# Reading an antibody interface on a bacterial nucleotidyl transferase domain

A phenylalanine sits between a leucine and an aspartate on a helix of the target, a bacterial polymerase nucleotidyl transferase domain-containing protein. It belongs to a largely helical site that mixes hydrophobic and charged side chains, and the binder facing it is an antibody Fv.

Target sequence: MGKQEVINIIRDTKPELAIRYGVERLGLFGSYVRGQQRKRSDIDILVSFNREIDLFDFVDLREYLEARLQHKVDLVMESALKPAIGKRILAEVEYV

Starting design: VH: EVQLVESGGGLVQPGGSLRLSCAASGYTSSSLSLHWVRQAPGKGLEWIGGILIGFGTTIFSPKFKGRFTISADTSKNTAYLQMNSLRAEDTAVYYCARVLPFYKFAYWGQGTLVTVSS VL: DIQMTQSPSSLSASVGDRVTITCRASSSDIRLFVHWYQQKPGKAPKLLIYSDSILASGVPSRFSGSRSGTDFTLTISSLQPEDFATYYCQQHRGWSTPGTFGQGTKVEIK

This is the structural model for those sequences.
């Protein structure tokens, strides 16, 4: 599964995720965005929300994305980024 | 495929306590959302609360907050429902369920009967 | 705080009948969704329909779900002998709202 396939799947789900989880933005980063992914590489996804979200909702969203993508997902909240790592992620992220 | 087995039900006197267990097997997720639902004889389903195994975070129906607590043993993939100050109206079959995305109660155990009577 | 009122509480029907069960929400919310469950005597509930209208795996196509405003409907197009059971709706409001169950509808042989 390549970068564009991941982007297309995420784009198709985005309206429903806004309603069900309050998702504002979704972005792809890491090996998939750099074209360096291996067949079993985790898919790195950056997410922002238009409200506060609890851990039950966050785990539900990650599990939903894993099912849709048929891959392990490393789901990262934009609001939880530490300064140094956050700069690198935001420099490469491709929002959908 | 997830398998859920409840245990710990039985007869208890009013004012007593009981701890129910829900053992989960056959899943591959790094976290597991397990919830308790009860059903009194001839009555409907009543959600009690849930826990994320591995994180320990709990959520409760406002009705049950205070008398009931939920905990887990991550090493055994087991959730517990501790019930205190039991009353006759707590007599029910207690189900454990795995909750999947969109808060679907997708997998259920067989239930364990709790009878509160003198 | 959204209450779900399920109706009817019971109904009698014959094999082959079309059966309709309704859950009504106390207020509207775009984030509100309903799941439907079937329960046979002595058994745990079974997920039937989720997110208003999506059939769970292995559920026959005679089952369908729909919504109109605050009304959520489960329909069985042609009742079969194995469909005599109690049906529950469960509301879920997105953004961390835990679900509550309707009171149930018992479907009995006429």
């Amino acid at each position: 599964m390549g970068k564009q396939e991941v982007i297309n799947i995420i784009r198709d789900t985005k309206p429903e995720l806004a309603i069900r989880y309050g998702v504002e933005r979704l972005g792809l980063f890491g090996s998939y965005v750099r074209g360096q992914q291996r067949k079993r590489s985790d898919i790195d996804i950056l997410v922002s929300f238009n409200r506060e979200i609890d851990l039950f909702d966050f785990v539900d969203l990650r599990e939903y994305l894993e099912a849709r993508l048929q891959h392990k997902v490393d789901l990262v909240m934009e609001s939880a980024l530490k300064p140094a790592i956050g700069k690198r992620i935001l420099a490469e992220v491709e929002y959908v | 495929e997830v398998q859920l087995v409840e245990s710990g039900g039985g007869l208890v006197q009013p004012g007593g306590s009981l701890r129910l267990s829900c053992a989960a097997s056959g899943y591959t997720s790094s976290s597991l959302s397990l919830h308790w639902v009860r059903q009194a004889p001839g009555k409907g389903l009543e959600w009690i609360g849930g826990i994320l195994i591995g994180f320990g975070t709990t959520i409760f129906s406002p009705k049950f907050k205070g008398r009931f607590t939920i905990s887990a043993d991550t090493s055994k993939n087991t959730a517990y429902l501790q019930m205190n100050s039991l009353r006759a109206e707590d007599t029910a079959v207690y189900y454990c369920a795995r909750v999947l995305p969109f808060y679907k109660f997708a997998y259920w155990g067989q239930g364990t009967l709790v009878t509160v009577s003198s | 705080d959204i209450q779900m009122t399920q109706s009817p509480s019971s109904l009698s029907a014959s094999v082959g009948d079309r059966v309709t069960i309704t859950c009504r929400a106390s207020s509207s919310d775009i984030r509100l969704f309903v799941h439907w469950y079937q329960q046979k005597p002595g058994k745990a509930p079974k997920l039937l329909i989720y997110s208003d209208s999506i059939l769970a795996s292995g559920v026959p196509s005679r089952f369908s779900g729909s919504r109109s405003g605050t009304d959520f409907t489960l329909t069985i197009s042609s009742l079969q002998p194995e469909d005599f059971a109690t049906y529950y709706c469960q509301q879920h409001r997105g953004w961390s709202t835990p679900g509550t169950f309707g009171q149930g509808t018992k479907v009995e042989i006429k």

Nothing here is measured: all structures and effects on binding are a model's predictions.

Numbering is sequential along each chain. Binder residues are marked VH or VL, and all others are the target's. Each step makes substitutions in the baseline, the best design so far.

## 1. VH Phe102Ala and VL Ser96Gly

Problem: VH Phe102, in CDR-H3, lies against target Glu16, Arg20, Tyr21 and Tyr64, with a backbone hydrogen bond to Tyr21. The backbone of VL Ser96, in CDR-L3, bonds to Asp57. What follows from shrinking both?

Solution: The variant is expected to be a weaker binder. VL Gly96 keeps its bond, but VH Ala102 has only a backbone bond to Asp60. VH Tyr103 gains contact with Phe56, while VL Trp95 loses its bond to Arg20. The missing ring is the likeliest cost, though neither substitution is isolated.

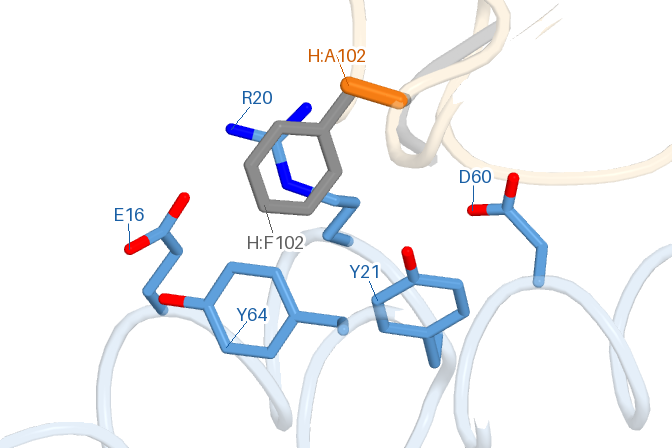
VH Phe102Ala near target Glu16, Arg20, Tyr21, Asp60 and Tyr64, with the old side chain gray, the new one orange and target residues blue. The close-ups each come from a single predicted structure, whose polar contacts are dashed; the text goes by what most predictions agree on, which may be fewer bonds.

## 2. VH Thr57Asp

Problem: VH Thr57, in CDR-H2, rests on target Leu55 and Phe56. How does a carboxylate fare here?

Solution: Predicted binding is essentially unchanged, and the baseline stays. The aspartate makes no lasting contact, which suggests that the threonine's packing contributes little.

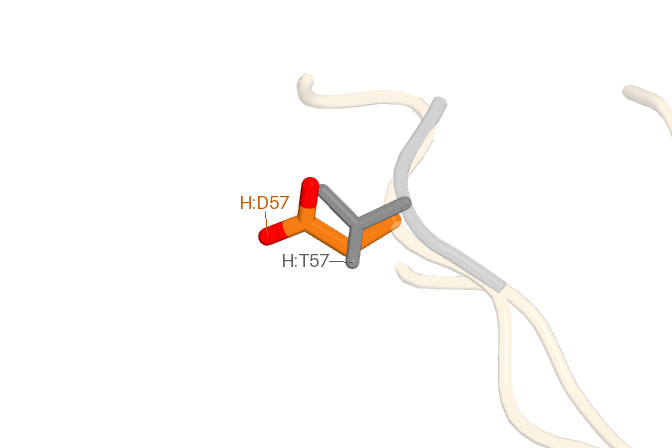
VH Thr57Asp, with the old binder overlaid on the new pose and no target residue near enough to draw.

## 3. VH Ile59Gln, Leu100Asn and Tyr103Ile

Problem: VH Ile59, in CDR-H2, contacts target Phe56. In CDR-H3, VH Leu100 grazes Asp60 and Glu63, and VH Tyr103 lies against Asp57 and hydrogen-bonds to it. What does replacing all three do?

Solution: The combination is predicted to impair binding. The model cannot place the variant reliably, so its contacts are unknown. Isoleucine cannot donate a side-chain hydrogen bond to Asp57 and glutamine is a more polar neighbor for Phe56, so either could contribute.

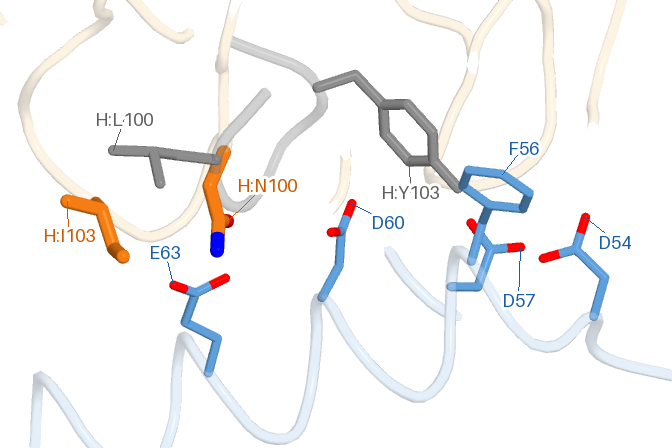
VH Tyr103Ile and Leu100Asn, overlaid on the baseline pose near target Asp54, Phe56, Asp57, Asp60 and Glu63.

## 4. VH Phe102Glu

Problem: The ring of VH Phe102 sits among target Glu16, Arg20, Tyr21 and Tyr64. How does an acid compare?

Solution: It brings a large predicted loss, and no dependable pose emerges. Although glutamate could in principle pair with Arg20, it probably gives up aromatic packing while bringing a like charge toward Glu16.

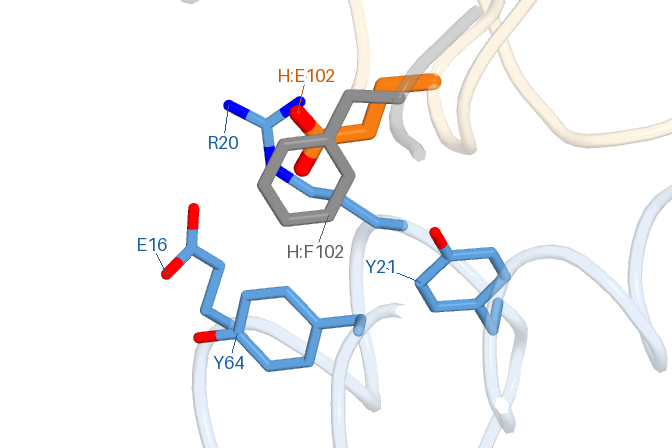
VH Phe102Glu, overlaid on the baseline pose among target Glu16, Arg20, Tyr21 and Tyr64.

## 5. VH Pro101Tyr, VH Phe102Glu and VL Phe33Trp

Problem: VH Pro101 contacts target Glu63 and Tyr64, beside VH Phe102 in its tyrosine-lined niche. VL Phe33, in CDR-L1, covers Ile19 and Arg20. What happens when two larger aromatics accompany the glutamate?

Solution: The variant is far inferior by the score, and its placement is uncertain. VH Phe102Glu alone already gives a large predicted loss, so little can be learned about the other two.

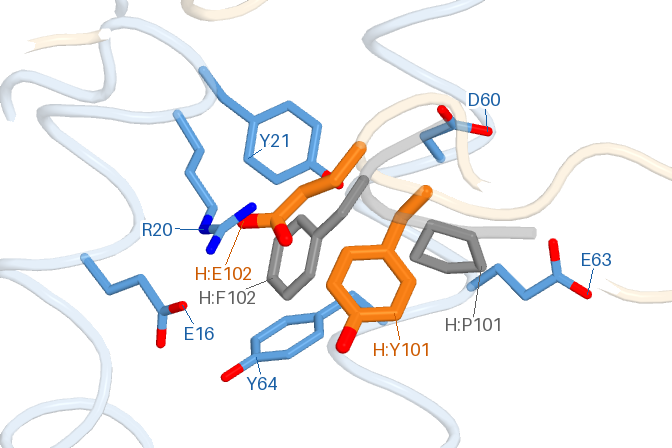
VH Pro101Tyr and Phe102Glu, overlaid on the baseline pose near target Glu16, Arg20, Tyr21, Asp60, Glu63 and Tyr64.

## 6. VH Phe102Tyr and VL Ser51Gly

Problem: VH Phe102 packs against target Arg20 and its neighbors, while VL Ser51, in CDR-L2, hydrogen-bonds to the same arginine. What if one gains a hydroxyl and the other loses one?

Solution: This is expected to reduce affinity sharply. No trustworthy pose is found. Glycine cannot keep the serine's side-chain bond, and tyrosine may fit the niche less well, but the two effects cannot be separated here.

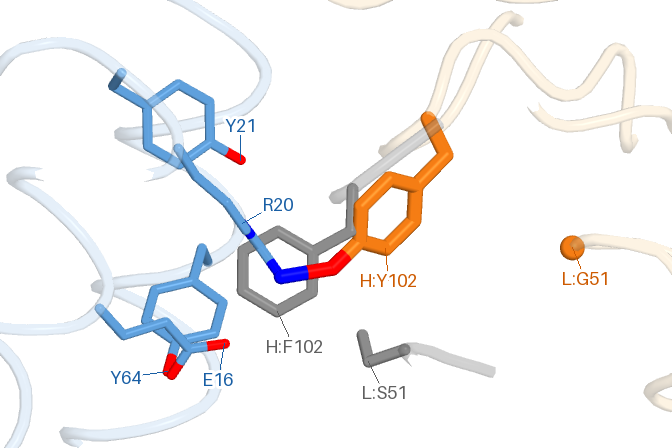
VH Phe102Tyr and VL Ser51Gly with target Glu16, Arg20, Tyr21 and Tyr64.

## 7. VH Gly50Trp

Problem: VH Gly50, in CDR-H2, only brushes target Phe56. What does an indole do in its place?

Solution: The variant is expected to be a weaker binder and has no reliable pose. Tryptophan may crowd the space Phe56 occupies or disturb the neighboring binder loops.

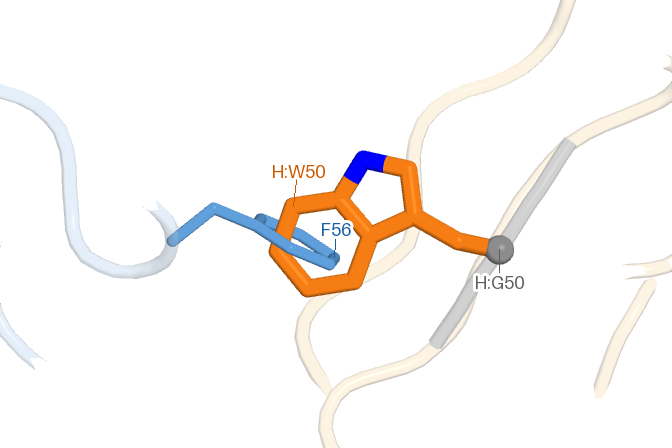
VH Gly50Trp, overlaid on the baseline pose beside target Phe56.

## 8. VH Pro101Leu, VH Phe102Val and VL Ser51Thr

Problem: VH Pro101 and Phe102 share target Tyr64, and VH Phe102 and VL Ser51 share Arg20. How do branched side chains serve at these positions?

Solution: They are predicted to impair binding severely, and the complex is left unresolved. Valine probably cannot reach all the ring's partners, and losing proline may loosen CDR-H3, but no single cause is established.

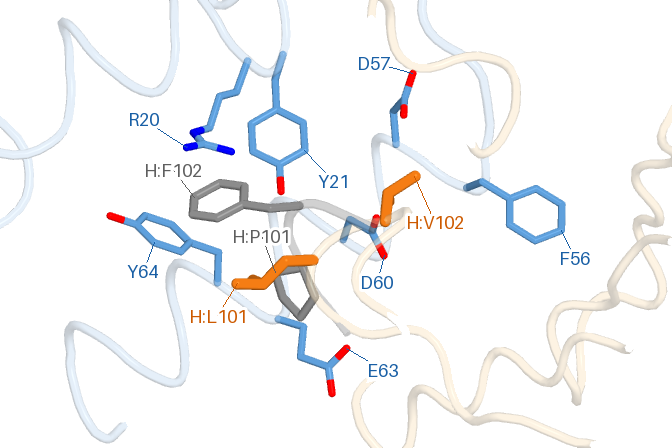
VH Pro101Leu and Phe102Val, overlaid on the baseline pose near target Arg20, Tyr21, Phe56, Asp57, Asp60, Glu63 and Tyr64.

## 9. VH Ser29Ala and VL Phe33Glu

Problem: VH Ser29, in CDR-H1, has slight contact with target Glu63, and VL Phe33 lies over Ile19 and Arg20. What is the effect of this pair?

Solution: It gives a large predicted loss, with no convincing pose. The VL substitution is the likelier cause, since a possible salt bridge to Arg20 may not repay the loss of hydrophobic cover.

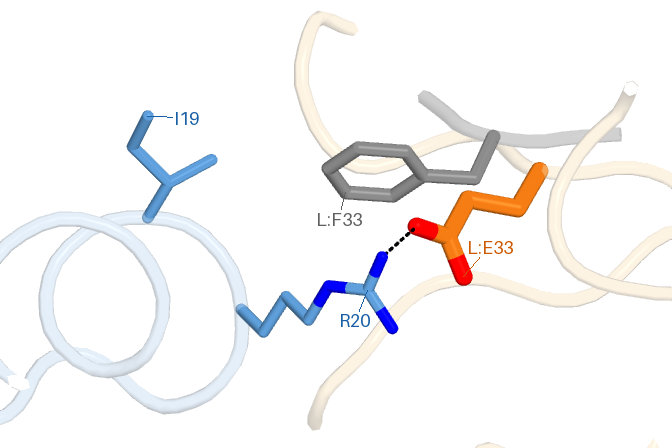
VL Phe33Glu beside target Ile19 and Arg20.

## 10. VH Leu52Val and VL Trp95Ser

Problem: VH Leu52, in CDR-H2, contacts target Leu55, Phe56 and Val59. VL Trp95, in CDR-L3, lies against Tyr21, Gly22 and Arg51, with hydrogen bonds involving backbone atoms to Ile19, Arg20 and Arg51. How do smaller residues compare?

Solution: The pair is expected to enhance affinity and becomes the baseline. VH Val52 retains Phe56 and Val59. VL Ser95 changes partners, bonding to Asp54 and, through its backbone, to Asp57, and VH Tyr103 adds a bond to the backbone of Phe56. Less bulk may let the loops settle against this acidic stretch, though neither substitution can take sole credit.

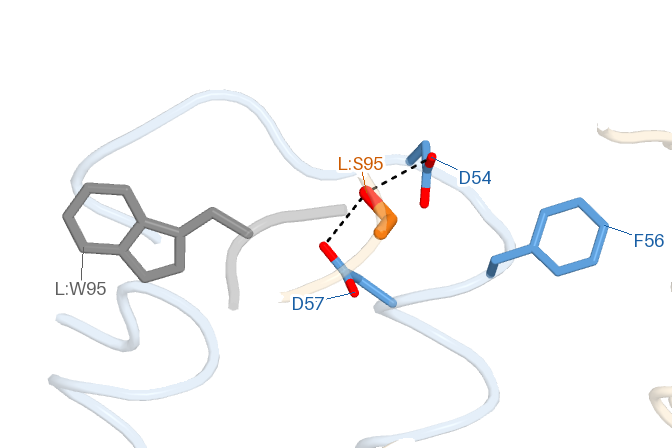
VL Trp95Ser near target Asp54, Phe56 and Asp57, with the old binder overlaid on the new pose.

## 11. VH Phe102Tyr

Problem: VH Phe102 still contacts target Glu16, Arg20, Tyr21 and Tyr64, and its backbone now bonds to Asp60. What does one added hydroxyl do?

Solution: The variant is expected to be a much weaker binder. The tyrosine hydrogen-bonds to Glu16 and keeps the other partners, while VL Ser96 gains contact with Asp54. These contacts do not explain the drop, although partly burying a hydroxyl may cost more than its bond returns.

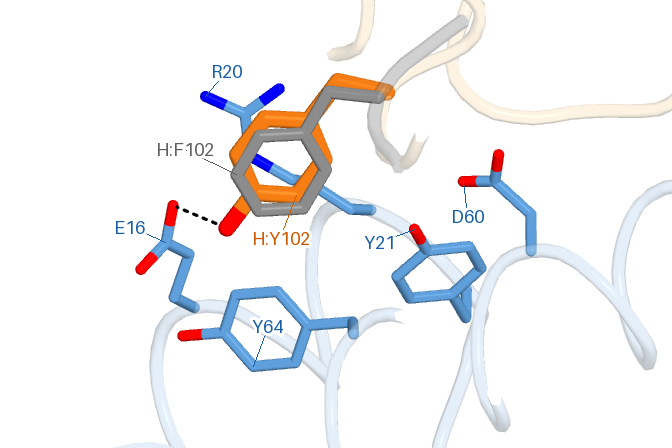
VH Phe102Tyr among target Glu16, Arg20, Tyr21, Asp60 and Tyr64.

## 12. VH Phe55Tyr, VH Phe102Tyr and VL Phe33Ser

Problem: In this baseline, VH Phe55 of CDR-H2 rests on target Leu55, VH Phe102 fills its niche, and VL Phe33 contacts Arg20. What if all three become hydroxyl-bearing residues?

Solution: The result is far inferior by the score and cannot be positioned with confidence. VH Phe102Tyr could account for that alone, so the other two remain unjudged.

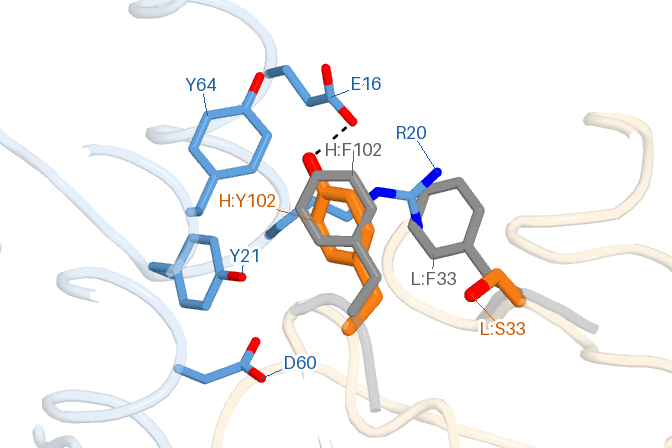
VH Phe102Tyr and VL Phe33Ser with target Glu16, Arg20, Tyr21, Asp60 and Tyr64.

## 13. VH Leu100Ile and VL Ser51Arg

Problem: VH Leu100 skims target Asp60 and Glu63, and VL Ser51 hydrogen-bonds to Arg20. What comes of an isomer at one and a long cation at the other?

Solution: Together they are expected to reduce affinity greatly. VH Ile100 keeps the same light contacts. VL Arg51 trades the Arg20 bond for a salt bridge to Glu16, and VL Arg31 gains a backbone bond to Arg20. Bulk and positive charge near the target's arginine may outweigh these additions, or isoleucine may strain CDR-H3.

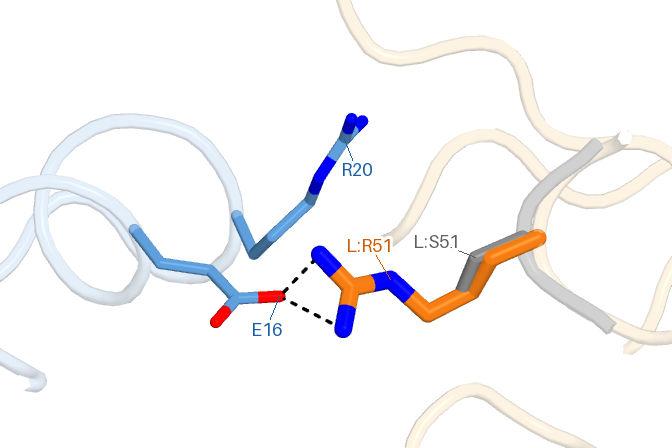
VL Ser51Arg beside target Glu16 and Arg20.

## 14. VH Tyr103His

Problem: VH Tyr103 lies against target Phe56, Asp57 and Asp60, hydrogen-bonding to Asp57 and the backbone of Phe56. How does an imidazole compare?

Solution: Histidine is predicted to improve binding and is carried forward. It loses the Phe56 contacts but keeps a bond to Asp57, packs against both aspartates and adds a backbone bond to Asp60. A compact polar ring probably suits this acidic surface better.

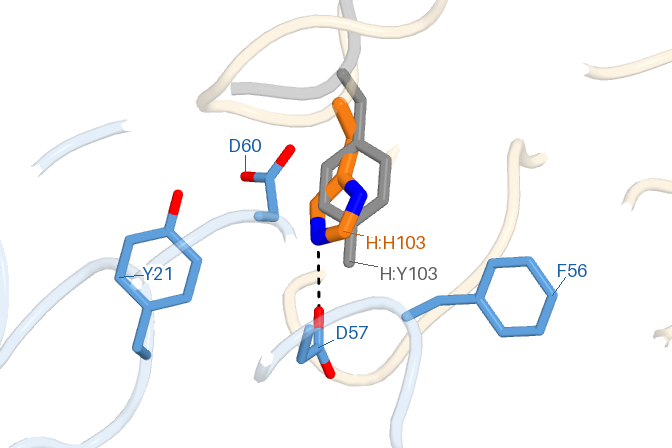
VH Tyr103His near target Tyr21, Phe56, Asp57 and Asp60.

## 15. VH Leu32Tyr, VH Val99Thr and VL Ile30Pro

Problem: VH Leu32, in CDR-H1, has no consistent target contact. VH Val99, in CDR-H3, grazes Asp60 and Glu63, and VL Ile30, in CDR-L1, grazes Ile19. What do these peripheral substitutions do?

Solution: They give a predicted gain, and all three join the baseline. Their own contacts are faint: VH Tyr32 with Val59 and Glu63, VH Thr99 with Glu63, and VL Pro30 with Ile19. However, VH Ser33 and His103 now pack against Phe56, and VH Ser31 adds a backbone bond to Arg62. The benefit may come indirectly through loop shape and cannot be assigned to one substitution.

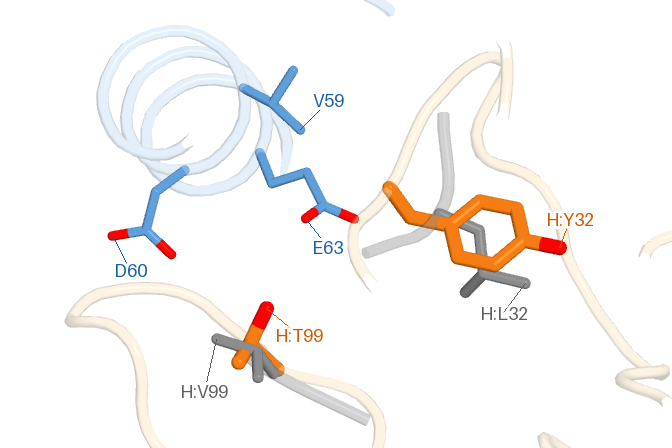
VH Val99Thr and Leu32Tyr near target Val59, Asp60 and Glu63.

## 16. VH Phe102Gln and VL Ser95Tyr

Problem: VH Phe102 contacts target Glu16, Arg20, Tyr21 and Tyr64, while VL Ser95 has a backbone bond to Asp57. What if one position loses a ring and the other gains one?

Solution: A large predicted loss follows, so the baseline stands. VH Gln102 bonds to Glu16 and keeps Arg20 and Asp60, but leaves both tyrosines. VL Tyr95 loses the Asp57 bond and only brushes Arg20, Arg51, Asp54 and Asp57, and VL Phe33 slips off Ile19. Both substitutions plausibly contribute.

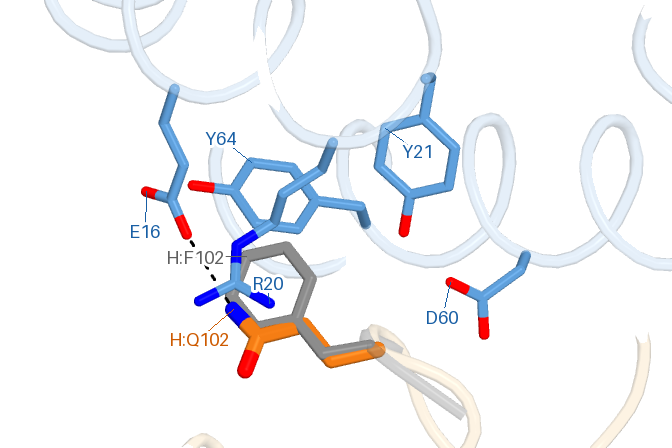
VH Phe102Gln among target Glu16, Arg20, Tyr21, Asp60 and Tyr64.

## The resulting design

The best design is that of step 15, which carries VH Leu32Tyr, Leu52Val, Val99Thr and Tyr103His with VL Ile30Pro and Trp95Ser. It is far superior to the start by the score, and its interface is modelled with confidence.

Final design: VH: EVQLVESGGGLVQPGGSLRLSCAASGYTSSSYSLHWVRQAPGKGLEWIGGIVIGFGTTIFSPKFKGRFTISADTSKNTAYLQMNSLRAEDTAVYYCARTLPFHKFAYWGQGTLVTVSS VL: DIQMTQSPSSLSASVGDRVTITCRASSSDPRLFVHWYQQKPGKAPKLLIYSDSILASGVPSRFSGSRSGTDFTLTISSLQPEDFATYYCQQHRGSSTPGTFGQGTKVEIK

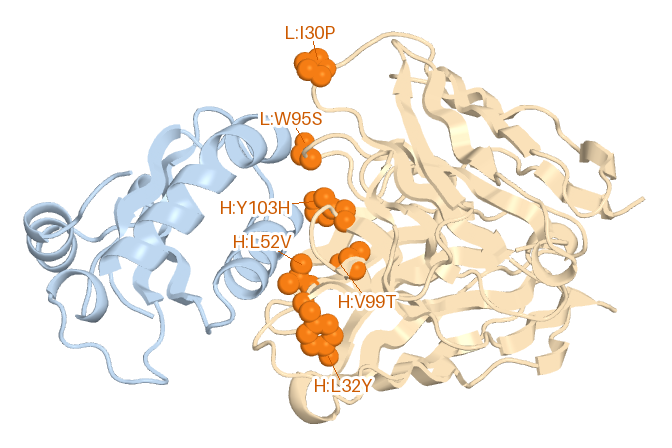
The whole final complex, with the target pale blue, the binder pale orange and side chains that differ from the start as orange spheres.

## What this target wants from a binder

The predictions favor phenylalanine at VH 102, against target Glu16, Arg20, Tyr21 and Tyr64. Every variant replacing it is predicted to bind less well, with glutamate and tyrosine each tested alone. Next to it, they favor histidine over tyrosine at VH 103, facing Asp57 and Asp60.

Target Leu55 and Phe56 form a hydrophobic anchor, met by VH Val52, Phe55 and Ile59, with VH Ser33 and His35 also against Phe56. VH 57 tolerates aspartate. Further along, VH Pro101 contacts Tyr64, VH Arg98 pairs with Glu63, and VH Ser30 and Ser31 bond to Arg62.

In VL, the preferred designs keep Phe33 over target Ile19 and Arg20, Ser51 bonded to Arg20, and a small residue at 95 near Asp57, although these positions are only ever changed alongside others. VL Arg31 remains close to the like-charged target Arg51, a possible weakness left untested.

The predictions argue against tryptophan at VH 50 and against trading ring packing for polar contacts around target Glu16 and Arg20. Three variants gain a hydrogen bond or salt bridge to Glu16, and all three are expected to be much weaker binders.